Reading a nanobody interface on an SCP2 domain-containing protein

The surface this nanobody covers on its target, an SCP2 domain-containing protein, is largely helical, a mix of oily side chains with acidic and other polar ones.

The target sequence is MTLRLPAEADDWAQAWRDRINDRDAFAEAAADFDATFCFEIQADDVYDGDPIRFLVTIGDGVCTDAHLVDGDADYEFALRGPYEAWVAMLQGDLDVSESVMNGTFDVTGNTMTLLRRQDAVAEMVGAAQGVDTEFEY

The starting nanobody is EVQLVESGGGLVQPGGSLRLSCAASGFTVSDYDHSWVRQAPGKGLEWIGRIKKDGSTSYNPSLQSLVTISRDNSKNTLYLQMNSLRAEDTATYYCARLEPNKILPGYWGQGTTVTVSS

Computed backbone of the complex, before any changes:
Amino acid sequence: MTLRLPAEADDWAQAWRDRINDRDAFAEAAADFDATFCFEIQADDVYDGDPIRFLVTIGDGVCTDAHLVDGDADYEFALRGPYEAWVAMLQGDLDVSESVMNGTFDVTGNTMTLLRRQDAVAEMVGAAQGVDTEFEY
Amino acid sequence: EVQLVESGGGLVQPGGSLRLSCAASGFTVSDYDHSWVRQAPGKGLEWIGRIKKDGSTSYNPSLQSLVTISRDNSKNTLYLQMNSLRAEDTATYYCARLEPNKILPGYWGQGTTVTVSS
Repeated sequence: MTLRLPAEADDWAQAWRDRINDRDAFAEAAADFDATFCFEIQADDVYDGDPIRFLVTIGDGVCTDAHLVDGDADYEFALRGPYEAWVAMLQGDLDVSESVMNGTFDVTGNTMTLLRRQDAVAEMVGAAQGVDTEFEY
Repeated sequence: EVQLVESGGGLVQPGGSLRLSCAASGFTVSDYDHSWVRQAPGKGLEWIGRIKKDGSTSYNPSLQSLVTISRDNSKNTLYLQMNSLRAEDTATYYCARLEPNKILPGYWGQGTTVTVSS
């Protein structure tokens, strides 16, 4: 089923959680890794709405929760970037690490932990790419 | 084992040119996208540009007229050509292998230092 982003972001978050948990490689890479991530889609020339924030929680090889947040939230790591960069990333058309290095995406969190757990994070991003998505803008 | 080794750095006069090399081993260089980055003393990392698997390139707009990235698949080696060098180009230069969906590059060289000074 195709989900519209941003209009159906709550359902999209649930589909994302399901795709993360379908991946054996995620379960392996995220063993003993407990973390909460904030993924934020920011306004740009194309999307002029409020930021869309997903809070995604993982523990012991499982994504235990994924939902939208409107206000302050606690997290260890965040990935933030403009709407068009998110569309390109979710379509597989953008290299994430280069985008962090060139400033298109902003990363918050302990760099050494992210480096050690890159396979788990890459599986989360790959899972998001597997959600059947219609980008409204 | 995957390795990237940068070379070709050194002392160069302002206005000069320099070509840096990045020798790859343990993998085929044309199977991955790569970036060149630099770090000036006391500064953060600055992205220079990227070469994709298909050979196409993109560059930091502020450096675009001064740099060219290329690849020689027969030597498994990447290159960074730099022209019209200025004192502000003094830095350690790294090449990095990019992998799908990773937030940070997992494979970097040790870097090669370029000093632009009279």

Nothing here is measured at the bench: structures and binding effects alike are computed predictions. Residues are numbered sequentially along each chain, without an antibody numbering scheme.

At the start, the nanobody's framework residues V37, W47 and W108 gather around target M101. Its CDR1 and CDR2 loops approach target D95 and E98, while CDR3 runs from that patch across to the helix bearing target Q118 to Q129. This is our first working design, and each mutant is made from, and compared with, the best design so far.

Binder I103, in CDR3, rests against target V121. Should we worry that I103P might wreck binding?

Prediction: Yes, binding is expected to worsen, so isoleucine stays. The mutant cannot be placed on the target with confidence. Proline has a shorter reach and restricts the backbone, and either change may unsettle this part of the loop.

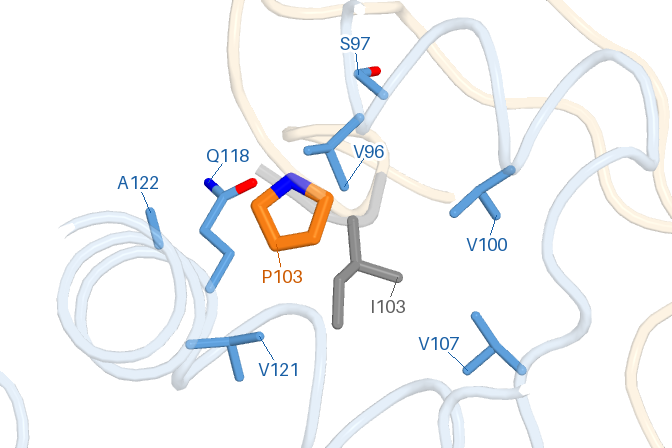
The I103P swap, with the old side chain in gray, the new one in orange and target residues, including V96, V107 and V121, in blue. Here and below, any dashes link polar atoms that lie close in one sampled model; the text follows the consensus of the predictions, so the two can differ.

Binder D33, in CDR1, holds its negative charge close to that of target D95. Would you keep the D33H mutant or drop it?

Prediction: Keep it; modelled binding improves, and H33 enters the working design. The histidine only grazes D95, so the gain probably comes from relieving the repulsion between acids.

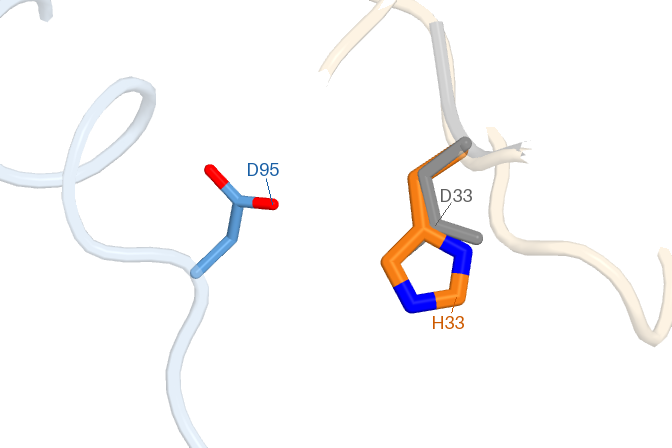
The D33H swap beside target D95.

Binder N101, in CDR3, lies against target A122 and V125 and hydrogen-bonds to Q129. Does N101G favour or disfavour binding?

Prediction: It strongly disfavours computed binding, and N101 stays. No reliable bound arrangement emerges. Glycine removes the side chain and loosens the backbone, which plausibly costs the loop both its packing and its polar hold on this helix.

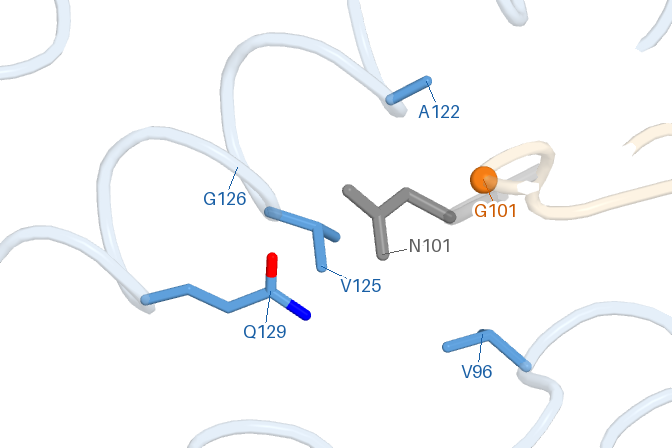
The N101G swap with target A122, V125, G126 and Q129.

Binder G106, late in CDR3, just brushes target Q118. Is the nanobody improved by G106D?

Prediction: It appears not; modelled binding worsens, so we retain glycine. Aspartate makes no more of Q118, and neighbouring binder P105 loses its contact with target S97. Perhaps glycine's flexibility helps seat the loop.

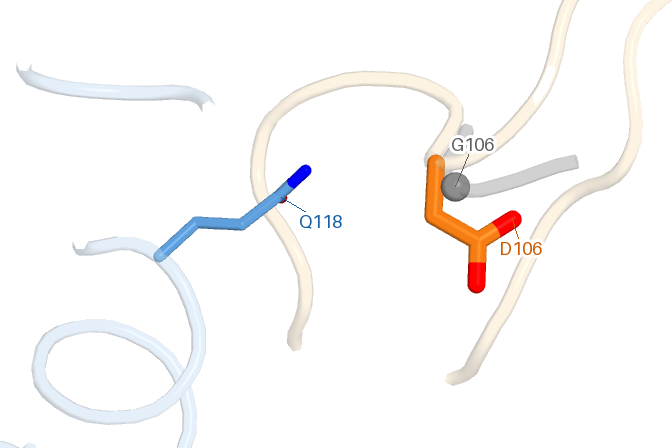
The G106D swap near target Q118.

Binder P100, in CDR3, makes only glancing contact with target A122. Is there reason to fear P100I?

Prediction: No, it seems to leave computed binding about where it is, and the working design is unchanged. Isoleucine is just as marginal against A122, although binder I103 picks up a contact with target V100. This side chain probably sits too far out to matter much.

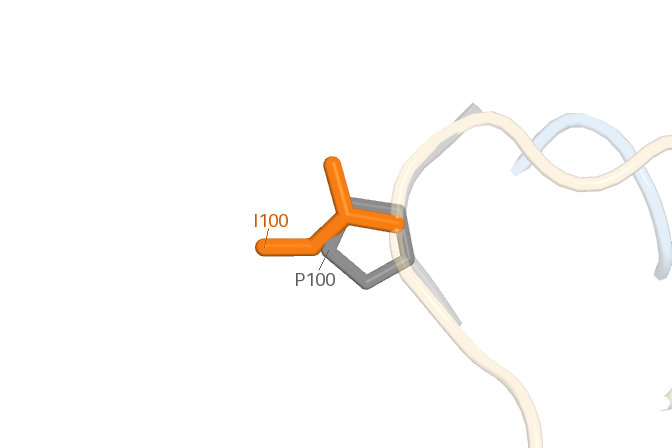
The P100I swap, with no target residue near enough to be drawn.

Binder R50, in CDR2, leans on target E98 and forms a salt bridge with it. Do we keep R50N or drop it?

Prediction: Drop it; binding is expected to suffer. The mutant's placement is uncertain, but a short, neutral asparagine cannot make that salt bridge, which is the likely cost.

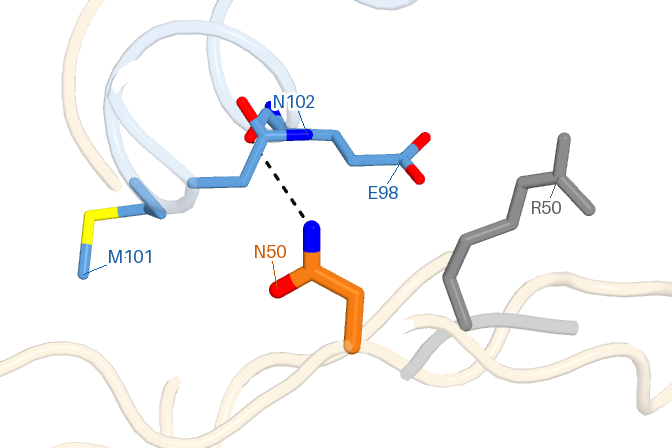
The R50N swap with target E98, M101 and N102.

Binder K102, in CDR3, shares a backbone-to-backbone hydrogen bond with target S97, lies along Q118 and forms a salt bridge with D119. Would K102D help or hinder binding?

Prediction: It greatly hinders modelled binding, and we set it aside. The complex no longer has a dependable geometry. An acid here would face the acidic target D119, so repulsion is a reasonable explanation.

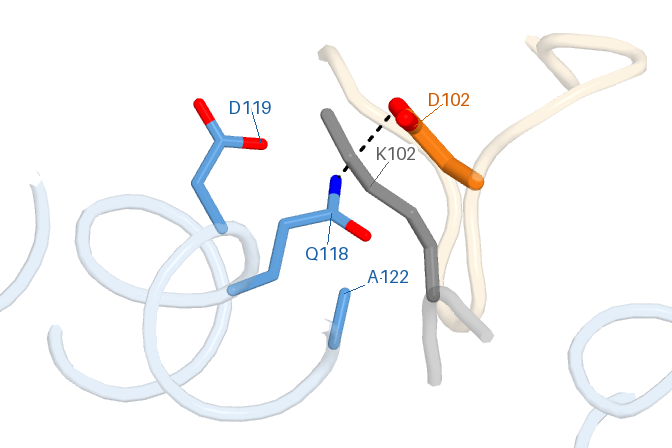
The K102D swap with target Q118, D119 and A122.

Binder L98, near the start of CDR3, sits against target D95. Does L98F make a better binder?

Prediction: It appears not; computed binding falls sharply, and leucine remains. With no trustworthy structure to inspect, we can only suppose that the rigid ring fits poorly where the smaller, branched leucine sits.

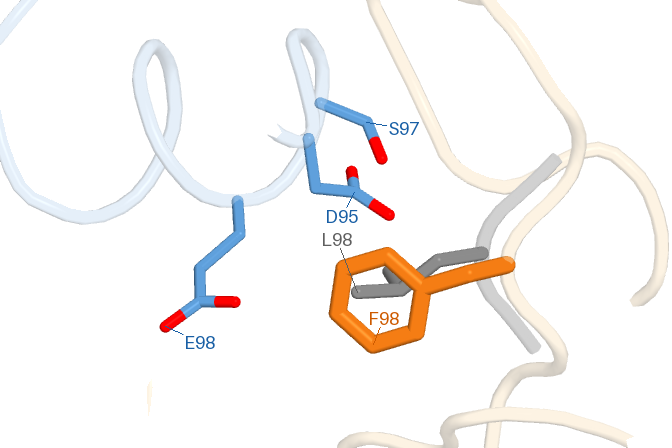
The L98F swap with target D95, S97 and E98.

In the working design, binder I103 touches target V107 as well as V121. Should I103F worry us?

Prediction: Yes, binding is expected to be far worse, and the swap is discarded. The mutant finds no convincing position on the target. Phenylalanine is oily, like those valines, so hydrophobic character alone seems insufficient; the contacts do not explain more than that.

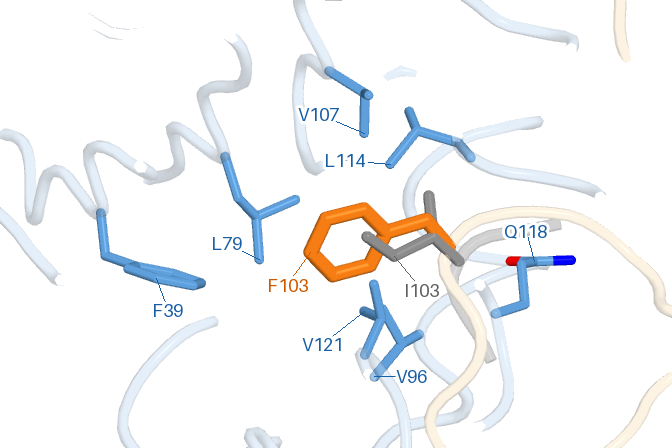
The I103F swap among target F39, L79, V107, L114 and V121.

Binder L104, in CDR3, nestles against target L115. Would you hold on to L104D or let it go?

Prediction: Let it go; modelled binding suffers. Aspartate still meets L115 and adds a backbone hydrogen bond to target Q118, but binder I103 loses touch with target V107. Setting a charge against a leucine probably costs more than the new bond repays.

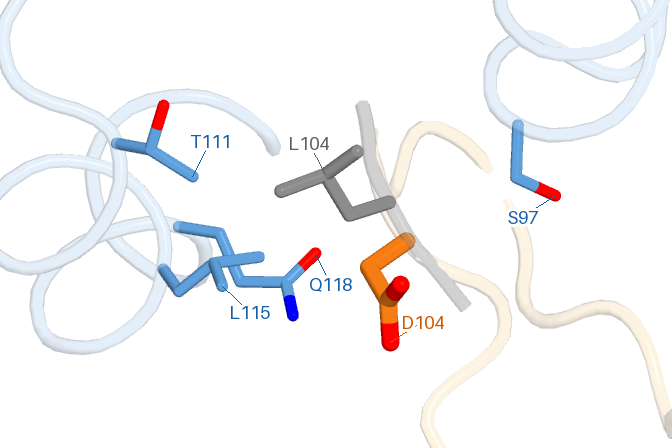
The L104D swap with target T111, L115 and Q118.

Return to binder R50, with its packing and salt bridge at target E98. Does R50F work for binding or against it?

Prediction: It works against computed binding, so arginine stays. Where this mutant would sit is unclear. Since both a small polar residue and a bulky ring fall short, the useful feature is probably a positive charge within reach of E98.

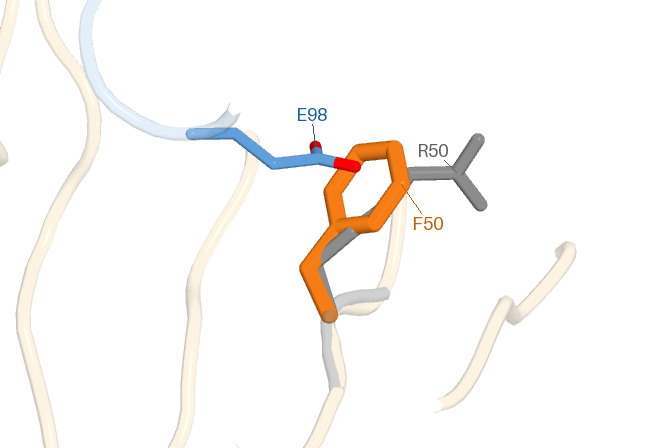
The R50F mutant laid onto the earlier design's pose, beside target E98.

Binder P105, in CDR3, presses against target S97 and M101. Is P105A an improvement?

Prediction: It appears not; expected binding is much weaker, and we keep proline. Alanine's contacts cannot be assigned with confidence. Proline's ring likely does double duty, supplying a packing surface while fixing the bend of the loop.

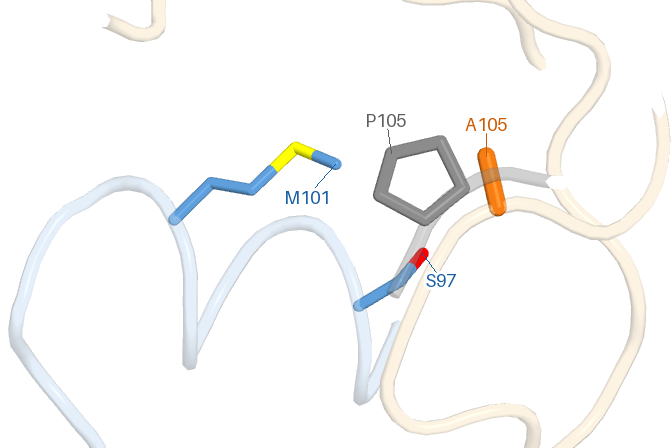
The P105A swap with target S97 and M101.

Binder L98 still rests on the acidic target D95. Should we be concerned about L98K?

Prediction: Yes, modelled binding worsens greatly, and L98 is retained. You might expect a salt bridge, but no credible complex appears. Taken with phenylalanine, this suggests that leucine's compact shape matters more here than an opposite charge.

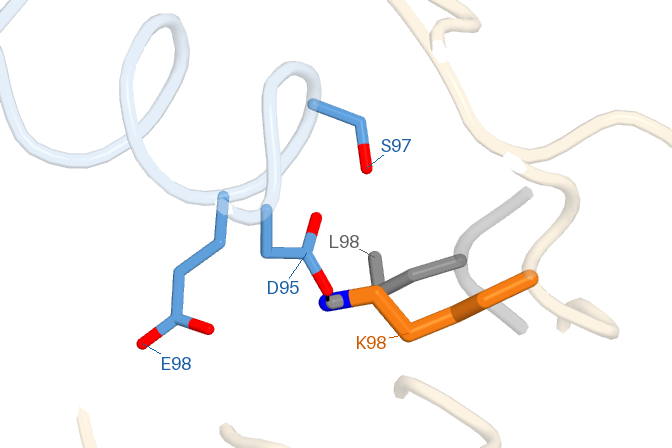
The L98K swap with target D95, S97 and E98.

Consider binder I103 again, in contact with target V107 and V121. Would you take I103A or leave it?

Prediction: Leave it; computed binding suffers badly. The bound arrangement is in doubt, but alanine's lone methyl group would presumably leave those valines without a packing partner.

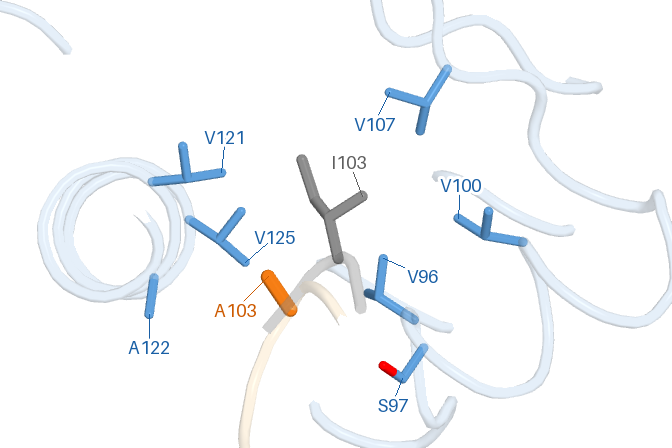
The I103A swap among target V96, V100, V107 and V121.

Binder K102 has its backbone bond to target S97, its contact with Q118 and its salt bridge to D119. Does K102Y favour or disfavour binding?

Prediction: It favours modelled binding, and Y102 joins H33 in the working design. Tyrosine preserves the backbone bond, lies across target Q118, D119 and A122, and hydrogen-bonds to D119. Elsewhere, binder P105 loses contact with target S97, and binder W108 with target M101. A broad ring with a polar tip seems to outweigh those losses and the missing salt bridge.

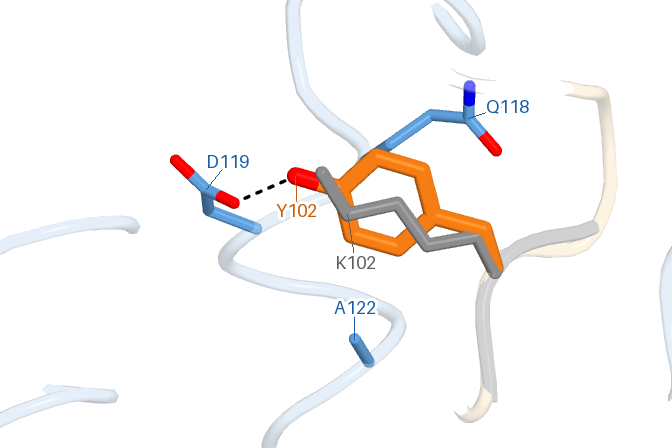
The K102Y swap with target Q118, D119 and A122.

Binder I103 now has a backbone hydrogen bond to target Q118 alongside its contacts with V107 and V121. Is the nanobody improved by I103W?

Prediction: It appears so; computed binding strengthens, and W103 is carried forward. Tryptophan retains those interactions and also reaches target V96 and L114 in the helices and F37, F39, A78 and L79 in the strands. Its fused rings apparently fill a deep hydrophobic pocket that isoleucine only enters. Phenylalanine may lack the shape or reach to do the same.

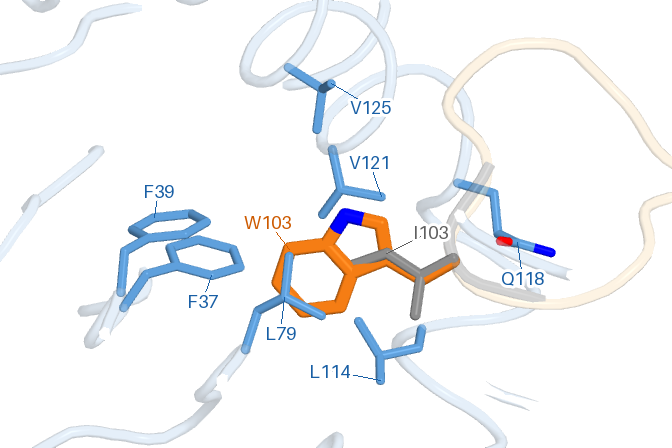
The I103W swap among target F37, F39, L79, L114 and V121.

Binder W103 spans that pocket from target V121 to F37 and F39, with its backbone bond to Q118. Need we worry about W103Y?

Prediction: Yes, binding is expected to drop steeply, so tryptophan stays. The mutant has no well-defined position on the target. Tyrosine's smaller ring would fill the pocket differently, and its hydroxyl might be buried without a partner.

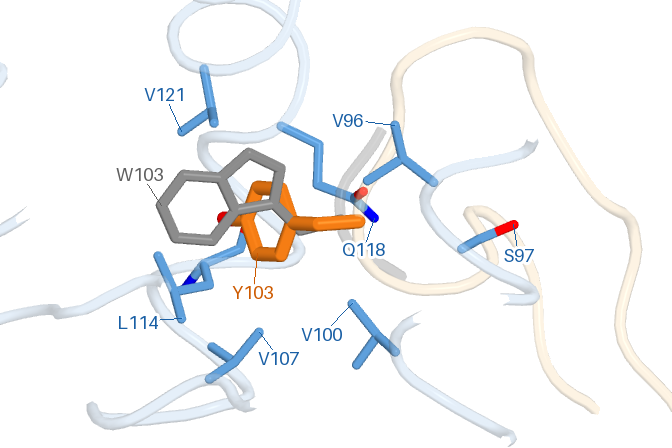
The W103Y swap among target V96, V107, L114 and V121.

Binder P105 now rests on target M101. Would you keep the P105N mutant or drop it?

Prediction: Drop it; modelled binding suffers heavily, and the placement is too uncertain to read contacts from. Asparagine, like alanine, gives up the ring, which again points to a role for proline's rigidity and nonpolar surface.

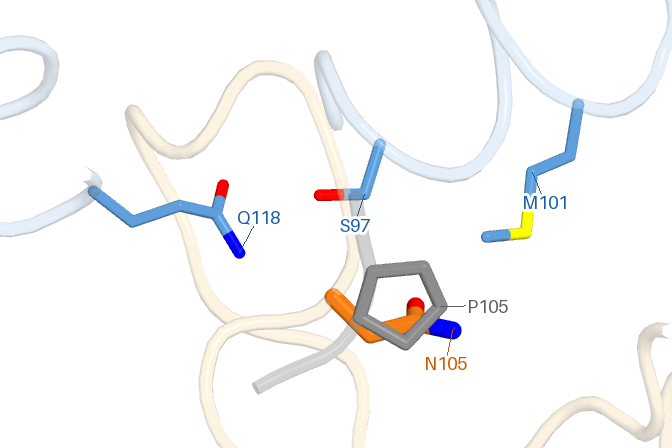
The P105N swap with target S97, M101 and Q118.

The best design overall carries D33H, K102Y and I103W. It is predicted to bind far better than the start, with a confidently modelled interface.

Its sequence is EVQLVESGGGLVQPGGSLRLSCAASGFTVSDYHHSWVRQAPGKGLEWIGRIKKDGSTSYNPSLQSLVTISRDNSKNTLYLQMNSLRAEDTATYYCARLEPNYWLPGYWGQGTTVTVSS

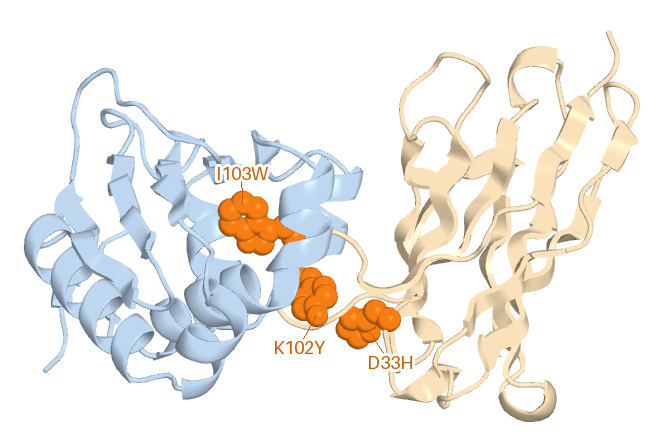
The whole final complex, with the target in pale blue, the binder in pale orange and the side chains changed by D33H, K102Y and I103W as orange spheres.

So what does this target want from a binder? The predictions favour a CDR3 that fills the hydrophobic pocket and grips the helix beside it. That means tryptophan at binder position 103, reaching the target's strands; tyrosine at 102, covering target Q118, D119 and A122; and asparagine at 101, bonding to target Q129. Around them, the predictions favour binder leucines at 98, against target D95 and E98, and at 104, against target L115, followed by proline at 105 and glycine at 106. Binder position 100 accepts either proline or isoleucine.

Outside CDR3, the favoured design pairs binder R50 with target E98 and sets binder H33 against target D95. Its framework residues V37 and W47 cover target M101, though no swap tests them.

The predictions argue against acids at binder positions 33, 102, 104 and 106, and against giving up the charge at 50, the side chain at 101 or the ring at 105. They also warn against choosing by chemical class alone: lysine at 98 fares poorly despite the nearby target acids, and neither phenylalanine nor tyrosine stands in for tryptophan at 103.